Interviewer: A lysine stands out on a loop in this largely acidic site on DNA-directed RNA polymerase III subunit rpc9, from Dictyostelium discoideum. The binder is an antibody Fv, with its heavy chain (HC) and light chain (LC) each numbered sequentially.

Target: MKIIKKDKEEIITNFEVLQLLKHKRRIEEQVLLNEFVNNVIRYLETTPASKQTIESVKECKKSVTKLADTSGCKILTGEMLQILNIAPSSEVEVHLVIEDCEDRIDAKEVLKEIKNSLGEEAVIRDEDNL

Starting binder: VH: QVQLQESGPGLVKPSETLSLTCTVSGFRIRLRYLHWVRQAPGKGLEWLGVIDAEGDADYNTPFTSRLTISVDTSKNQFSLKLSSVTAADTAVYYCARRKRPGGVHWGQGTLVTVSS VL: EIVLTQSPDFQSVTPKEKVTITCRASQSIGTNLHWYQQKPDQSPKLLIKHASTLESGIPSRFSGSGSGTDFTLTINSLEAEDAATYYCQQSQGRRLTFGQGTKLEIK

Predicted starting complex, target first:
Amino acid sequence: MKIIKKDKEEIITNFEVLQLLKHKRRIEEQVLLNEFVNNVIRYLETTPASKQTIESVKECKKSVTKLADTSGCKILTGEMLQILNIAPSSEVEVHLVIEDCEDRIDAKEVLKEIKNSLGEEAVIRDEDNL
Amino acid sequence: QVQLQESGPGLVKPSETLSLTCTVSGFRIRLRYLHWVRQAPGKGLEWLGVIDAEGDADYNTPFTSRLTISVDTSKNQFSLKLSSVTAADTAVYYCARRKRPGGVHWGQGTLVTVSS
Amino acid sequence: EIVLTQSPDFQSVTPKEKVTITCRASQSIGTNLHWYQQKPDQSPKLLIKHASTLESGIPSRFSGSGSGTDFTLTINSLEAEDAATYYCQQSQGRRLTFGQGTKLEIK
């Protein structure tokens, strides 16, 4: 769940949620809330967010935006969010997160930029490794 | 089918503001960058600027003081205003969108004449 | 800001001869350079995309080459219908910048 904790609604990545929850001060009496936060952290640790950094996320946003500019299209905020949260590892996954991808941007080039920014380990799922 | 259509007055007096609107169909404005390009009689193509659906614009350097591009996503339109026009601003004005894997979807173009 | 400079500005050519037009970018644009043909009272028509890829439906007498800052459009065995103005256009980033154009006439 990607919940915003500001006065105004703001969409943040799974990496940002994970960082916020890991640094959240706990009130010991809030047992059910504390267990919910622990469960969310446990889930996020299984996602690409666990292998990301402030720098890798910034680099991914920059390089994908530059590629989109050169392709003549605007990457939507929700599309960028899904790129960072899912870390697509195939052209099929890129097509699932970018609306009308075939007509907007080269999925192979998007994958290349994702791997270059988030790293090849960040896009390889653990189910393929022992 | 992708279509772009320019509209606006064909005659503008010197020192006034040239105002054009581009109406688009066959694609969603929010997914694309939108351009204005012009061509004076007997001259080359001159890129004026670009805008996205959030109103973020980038202008060709000679026009930064006189040119405003705006967008209205609810109407599938984007617009051009060029202030303080002179005879040098007489041109065919095109709205345009880039297409994959290359090239440009052009509007029909509209001639705007700056004359007393 | 990227500036494209074409050469020559004008050329008068005999049919069946080879024509070469150059485009120089003020900074490297990789292969993000495209060539257009424009005839009077028409919008520009794409000939070559990404420096060297021929657009579908364009005669094979047209070819393009180059990368970085120096690019060439070549017309092998010029035909009368090739009389037109030719433009290079760069696509690095979101700008849509053109060269000043090269006008070809038939002798």

How do they meet?

Designer: All structures and outcomes here are computed, not measured. That lysine, target K74, pairs with HC D52 and D54's starting equivalent, HC E54. CDR-H1 runs along the target's G72 to K74 backbone, while CDR-H3 and CDR-L3 reach the helix carrying target D69 and T70.

Interviewer: What does HC L31K do?

Designer: This CDR-H1 leucine rests against target L76, E99 and R104, and its backbone hydrogen bonds to that of K74. The variant underperforms in silico. Lysine forms salt bridges with target E99 and D100 but sits near R104, and HC R28 loses its bridge to E99. Repulsion and competition for the acid probably outweigh the new pairings.

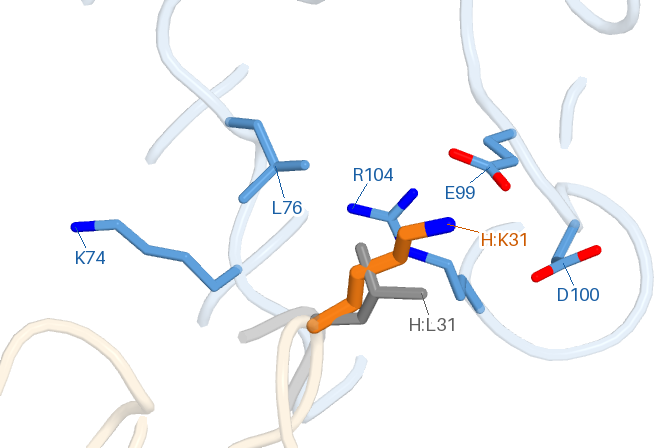
HC L31K is shown with the old side chain gray, the new one orange, and target K74, L76, E99, D100 and R104 blue. Each close-up shows one of several predicted models, with close polar atoms joined by dashes; a bond that most other predictions lack is treated as absent in the text.

Interviewer: And HC L31W, replacing the same leucine?

Designer: Predicted binding is essentially unchanged, so leucine stays. Tryptophan keeps the leucine's contacts and reaches target D100, while HC R32 comes away from target R104. There seems to be room for bulk, but little reward.

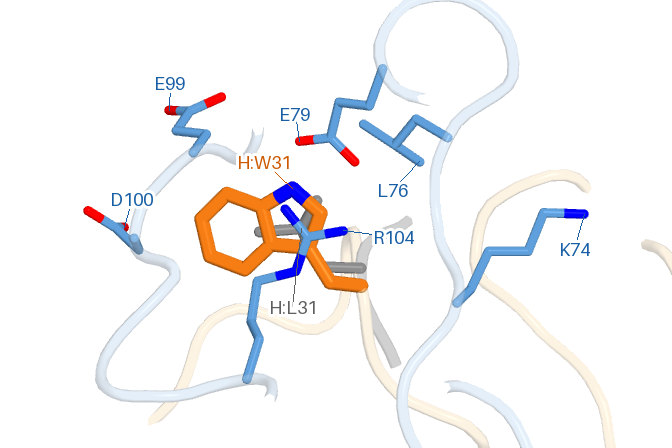
HC L31W appears with target K74, L76, E99, D100 and R104.

Interviewer: What about HC D52Y, R98Y and R100N together?

Designer: HC D52, in CDR-H2, pairs with target K74. In CDR-H3, R98 hydrogen bonds to the target backbone at D69 and T70, and R100 does so at E102 while lying along D103 to I105. The modelled interaction stays about level, and the set is dropped. The tyrosines only graze the target, and HC E54 loses K74. However, HC N100 bonds to the backbone of target S71, and HC R32, Y33 and A53 gain contacts, which may compensate.

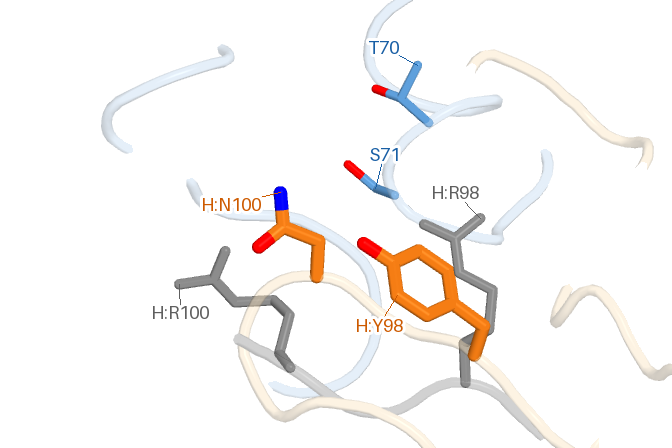
HC R100N and R98Y are shown near target T70 and S71, with the old binder laid onto the new pose.

Interviewer: How does HC I29S with L31Y fare?

Designer: In CDR-H1, I29 has no lasting target contact, while L31 lies against target L76, E99 and R104. The pair is computed to be unfavorable. Tyrosine adds a hydrogen bond to target E99, HC R28 loses its bridge there, and serine makes no steady contact. The isoleucine might support the loop's shape, but neither mutation can be blamed separately.

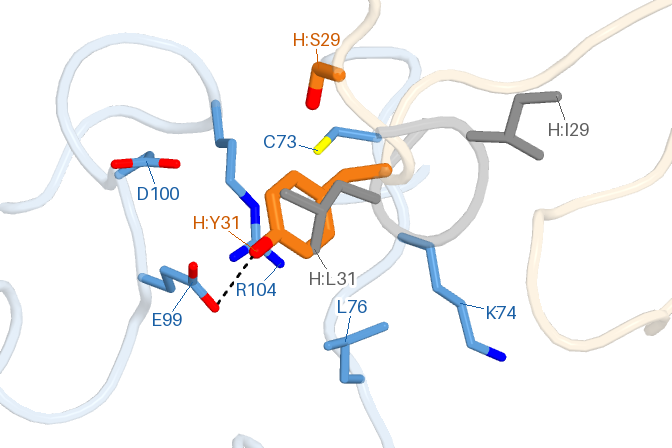
HC L31Y and I29S appear with target C73, K74, L76, E99 and R104.

Interviewer: What happens with LC R94M?

Designer: This CDR-L3 arginine leans on target D69. Predicted binding is reduced. Methionine only brushes target D69 and G72, and HC Y33 and R98 lose their hydrogen bonds to D69. Although HC R100 gains a salt bridge to target D106, loosening around D69 seems to matter more.

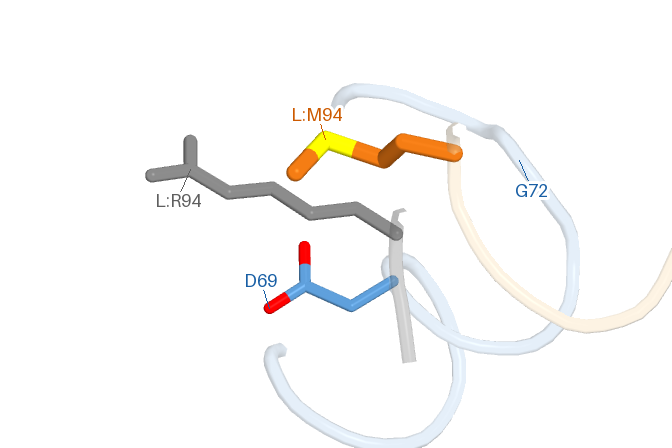
LC R94M is shown beside target D69 and G72.

Interviewer: And HC R98K?

Designer: The arginine bonds to the backbone of target D69 and T70 and touches G72. This variant outperforms the start in silico and becomes the best design so far. Lysine preserves those contacts and also nestles against target S71. Backbone carbonyls at a helix end suit a positive group, and the smaller amine may fit there more neatly.

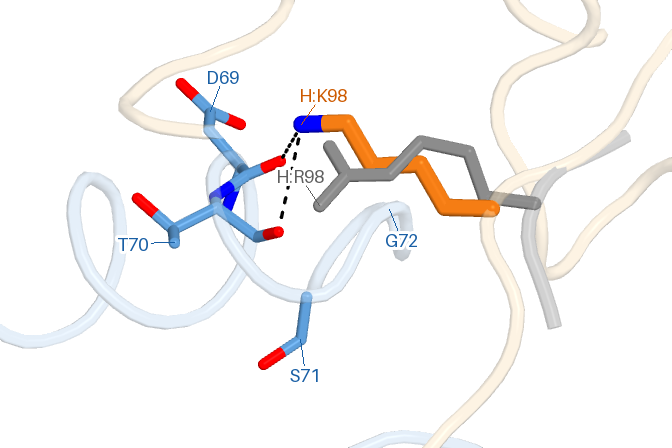
HC R98K appears with target D69, T70, S71 and G72.

Interviewer: On that background, what do HC L31Y, HC R32Y and LC R94Y do?

Designer: HC L31 still touches target L76, E99 and R104, and LC R94 touches target D69. HC R32 now bridges to target D100 and D103, close to the like charge of R104. The modelled interaction gets slightly stronger, and all three carry forward. HC Y31 hydrogen bonds to target E99, which loses HC R30, and LC Y94 keeps the D69 contact. HC Y32 lies against target C73 and R104 and hydrogen bonds to D100 and D103. Reaching the acids without repelling R104 could help, though the credit belongs to the set.

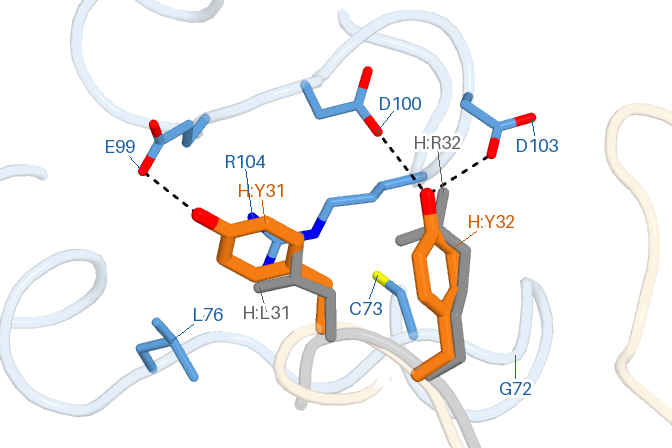
HC L31Y and R32Y are shown among target C73, L76, E99, D100, D103 and R104.

Interviewer: What about HC Y32Q with LC S91Y?

Designer: HC Y32 has the contacts just described, while LC S91, in CDR-L3, scarcely reaches target T70. The variant is inferior by the score. The new LC tyrosine settles against T70, but glutamine only skims target G72 and C73. Losing the ring's packing at HC 32 is a plausible cause.

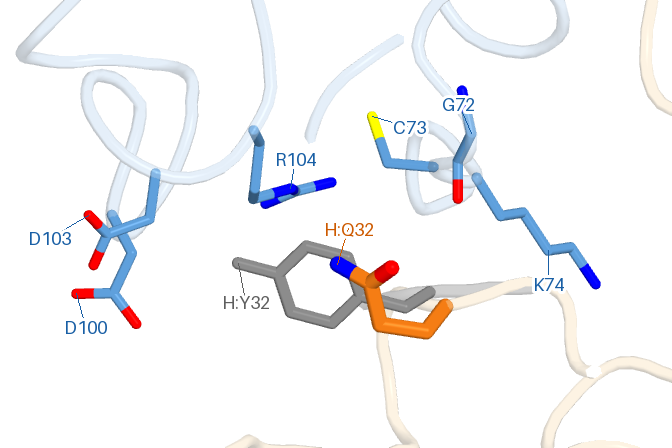
HC Y32Q appears with target G72, C73, D100, D103 and R104.

Interviewer: And HC Y32D, HC K98Q and LC G93N?

Designer: HC Y32 sits against target C73 and R104, HC K98 holds the helix end, and the backbone of LC G93 bonds to target T70. Predicted binding is greatly reduced. The resulting pose is too uncertain for contacts to explain why. Chemically, adding an acid and removing a base would be expected to suit this acidic site poorly.

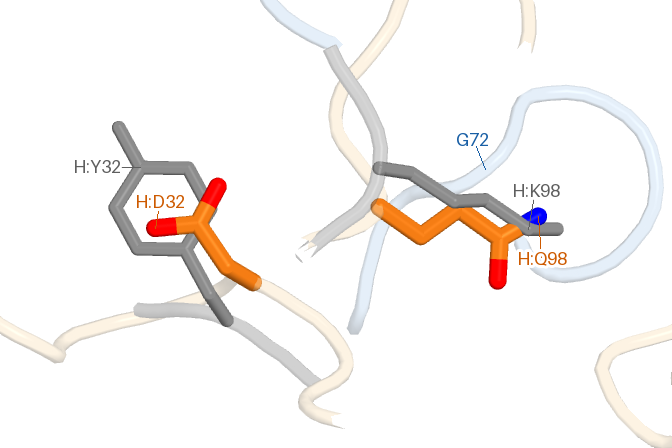
HC K98Q and Y32D are shown with target G72, the old binder laid onto the new pose.

Interviewer: How about HC E54D?

Designer: This CDR-H2 glutamate forms a salt bridge with target K74. The variant is about equal by the score and is not kept. Aspartate makes the same bridge, so either length of acid seems to serve. Elsewhere, the changes include HC D56 pairing with target K74 and HC Y31 losing its hydrogen bond to target E99.

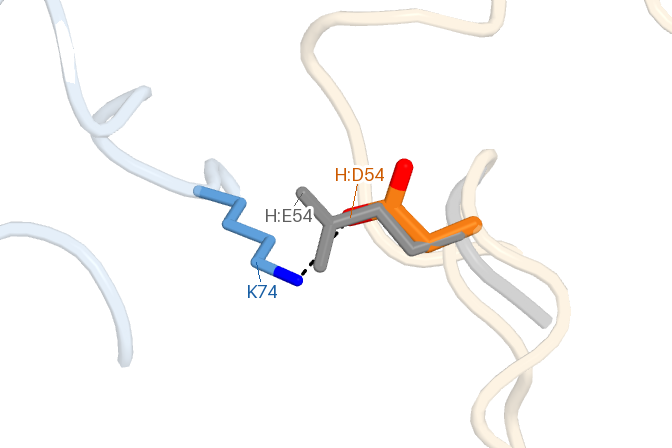
HC E54D is shown beside target K74.

Interviewer: What comes of HC K98Q with LC G93K?

Designer: HC K98 bonds to the backbone of target D69 and T70, and LC G93 also bonds to T70. The modelled interaction gets weaker. Glutamine retains only a contact with target G72, the new LC lysine finds no steady partner, and HC Y33 loses some packing. A looser hold on the helix end is the likely cause, through either mutation or both.

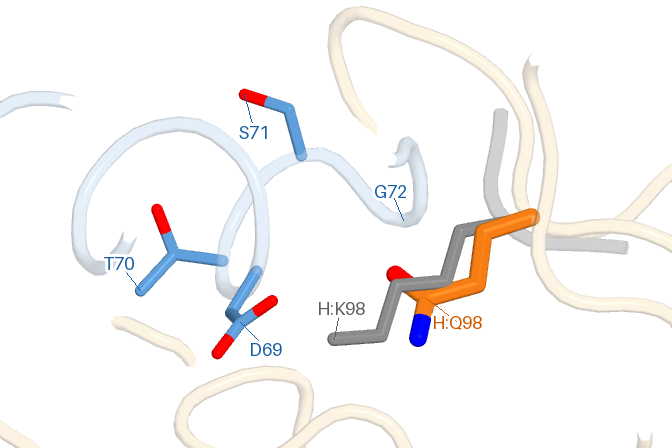
HC K98Q appears with target D69, T70, S71 and G72.

Interviewer: And HC Y31L with E54D?

Designer: HC Y31 lies among target L76, E99 and R104, hydrogen bonding to E99, and HC E54 pairs with target K74. The combination is slightly superior by the score and becomes the best design so far. Leucine gives up that hydrogen bond but reaches target D100, and aspartate keeps K74. HC R30 regains target E99, and HC R28 bridges to target D100. Since E54D alone is neutral, leucine may supply the edge in this setting, perhaps by leaving E99 accessible to the arginines.

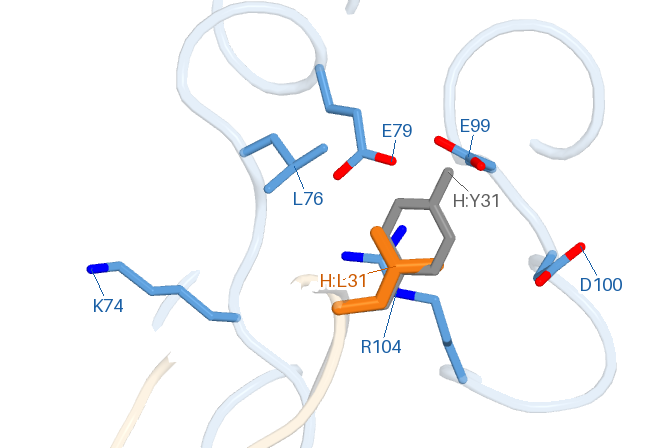
HC Y31L is shown among target K74, L76, E99, D100 and R104.

Interviewer: What does HC D56N do?

Designer: This CDR-H2 aspartate has only glancing contact with target K74. Predicted binding is about unchanged, and aspartate stays. Asparagine is just as peripheral, suggesting that this charge contributes little.

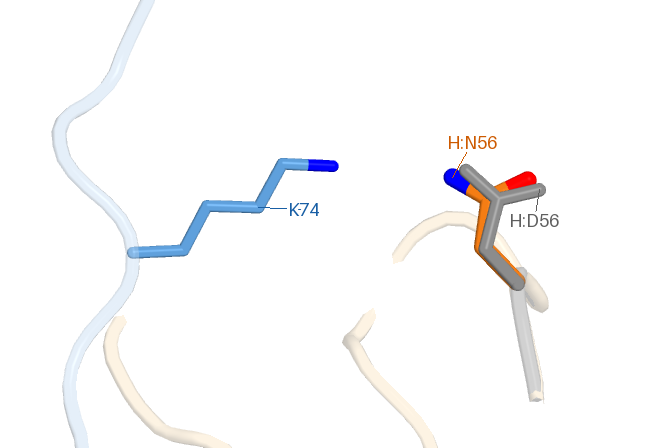
HC D56N appears near target K74.

Interviewer: And HC Y32F, D56N and R100F together?

Designer: HC Y32 hydrogen bonds to target D103, HC D56 grazes K74, and HC R100 bonds to the backbone of target E102. The set is computed to be roughly neutral and is not adopted. Those hydrogen bonds disappear, as does a salt bridge from HC R97 to target D103. Yet HC F32 still rests on target C73 and R104, and HC F100 spreads along target E102 to D106, so packing may offset the polar losses.

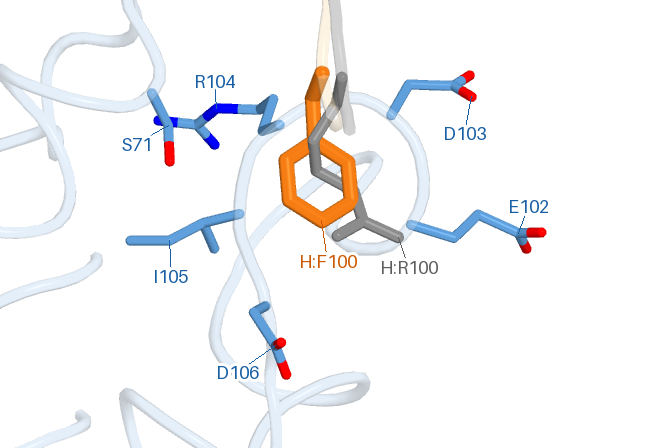
HC R100F is shown with target E102, D103, R104, I105 and D106.

Interviewer: Which design is best overall?

Designer: It carries HC R32Y, E54D and R98K with LC R94Y, and leucine is back at HC 31. Its predicted binding is greatly improved over the start, with a confidently modelled interface.

Final binder: VH: QVQLQESGPGLVKPSETLSLTCTVSGFRIRLYYLHWVRQAPGKGLEWLGVIDADGDADYNTPFTSRLTISVDTSKNQFSLKLSSVTAADTAVYYCARKKRPGGVHWGQGTLVTVSS VL: EIVLTQSPDFQSVTPKEKVTITCRASQSIGTNLHWYQQKPDQSPKLLIKHASTLESGIPSRFSGSGSGTDFTLTINSLEAEDAATYYCQQSQGYRLTFGQGTKLEIK

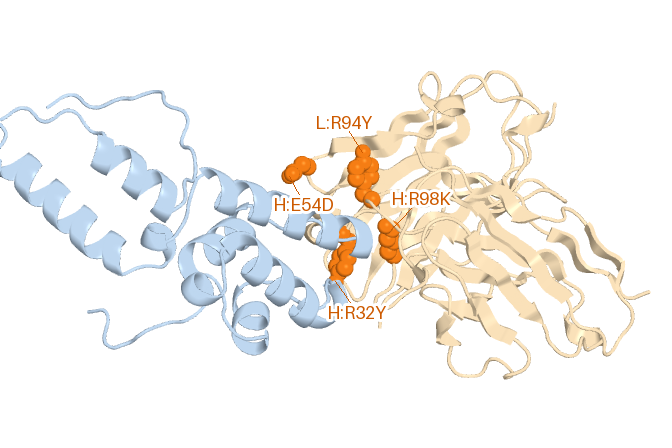
The whole final complex shows the target pale blue and the binder pale orange, with side chains that differ from the start as orange spheres.

Interviewer: So what does this target want from a binder?

Designer: The predictions favor CDR-H1 lying along the target's G72 to K74 backbone, with an uncharged side chain such as leucine at HC 31 and an aromatic ring at HC 32. HC Y33 is central to that interface, though never varied. Around it, HC R28 and R30 meet the target's E99 and D100 patch, and acids at HC 52 and 54 meet target K74, although one variant loses that pairing at no net cost.

At the target's D69 and T70, they favor lysine at HC 98, glycine at LC 93, and a side chain at LC 94 that stays against D69, as tyrosine and arginine do. HC 56 and 100 look more permissive. They disfavor lysine at HC 31 and methionine at LC 94. Glutamine or aspartate at HC 32, glutamine at HC 98, and larger residues at LC 93 also look worth avoiding, though that evidence comes only from combined mutations.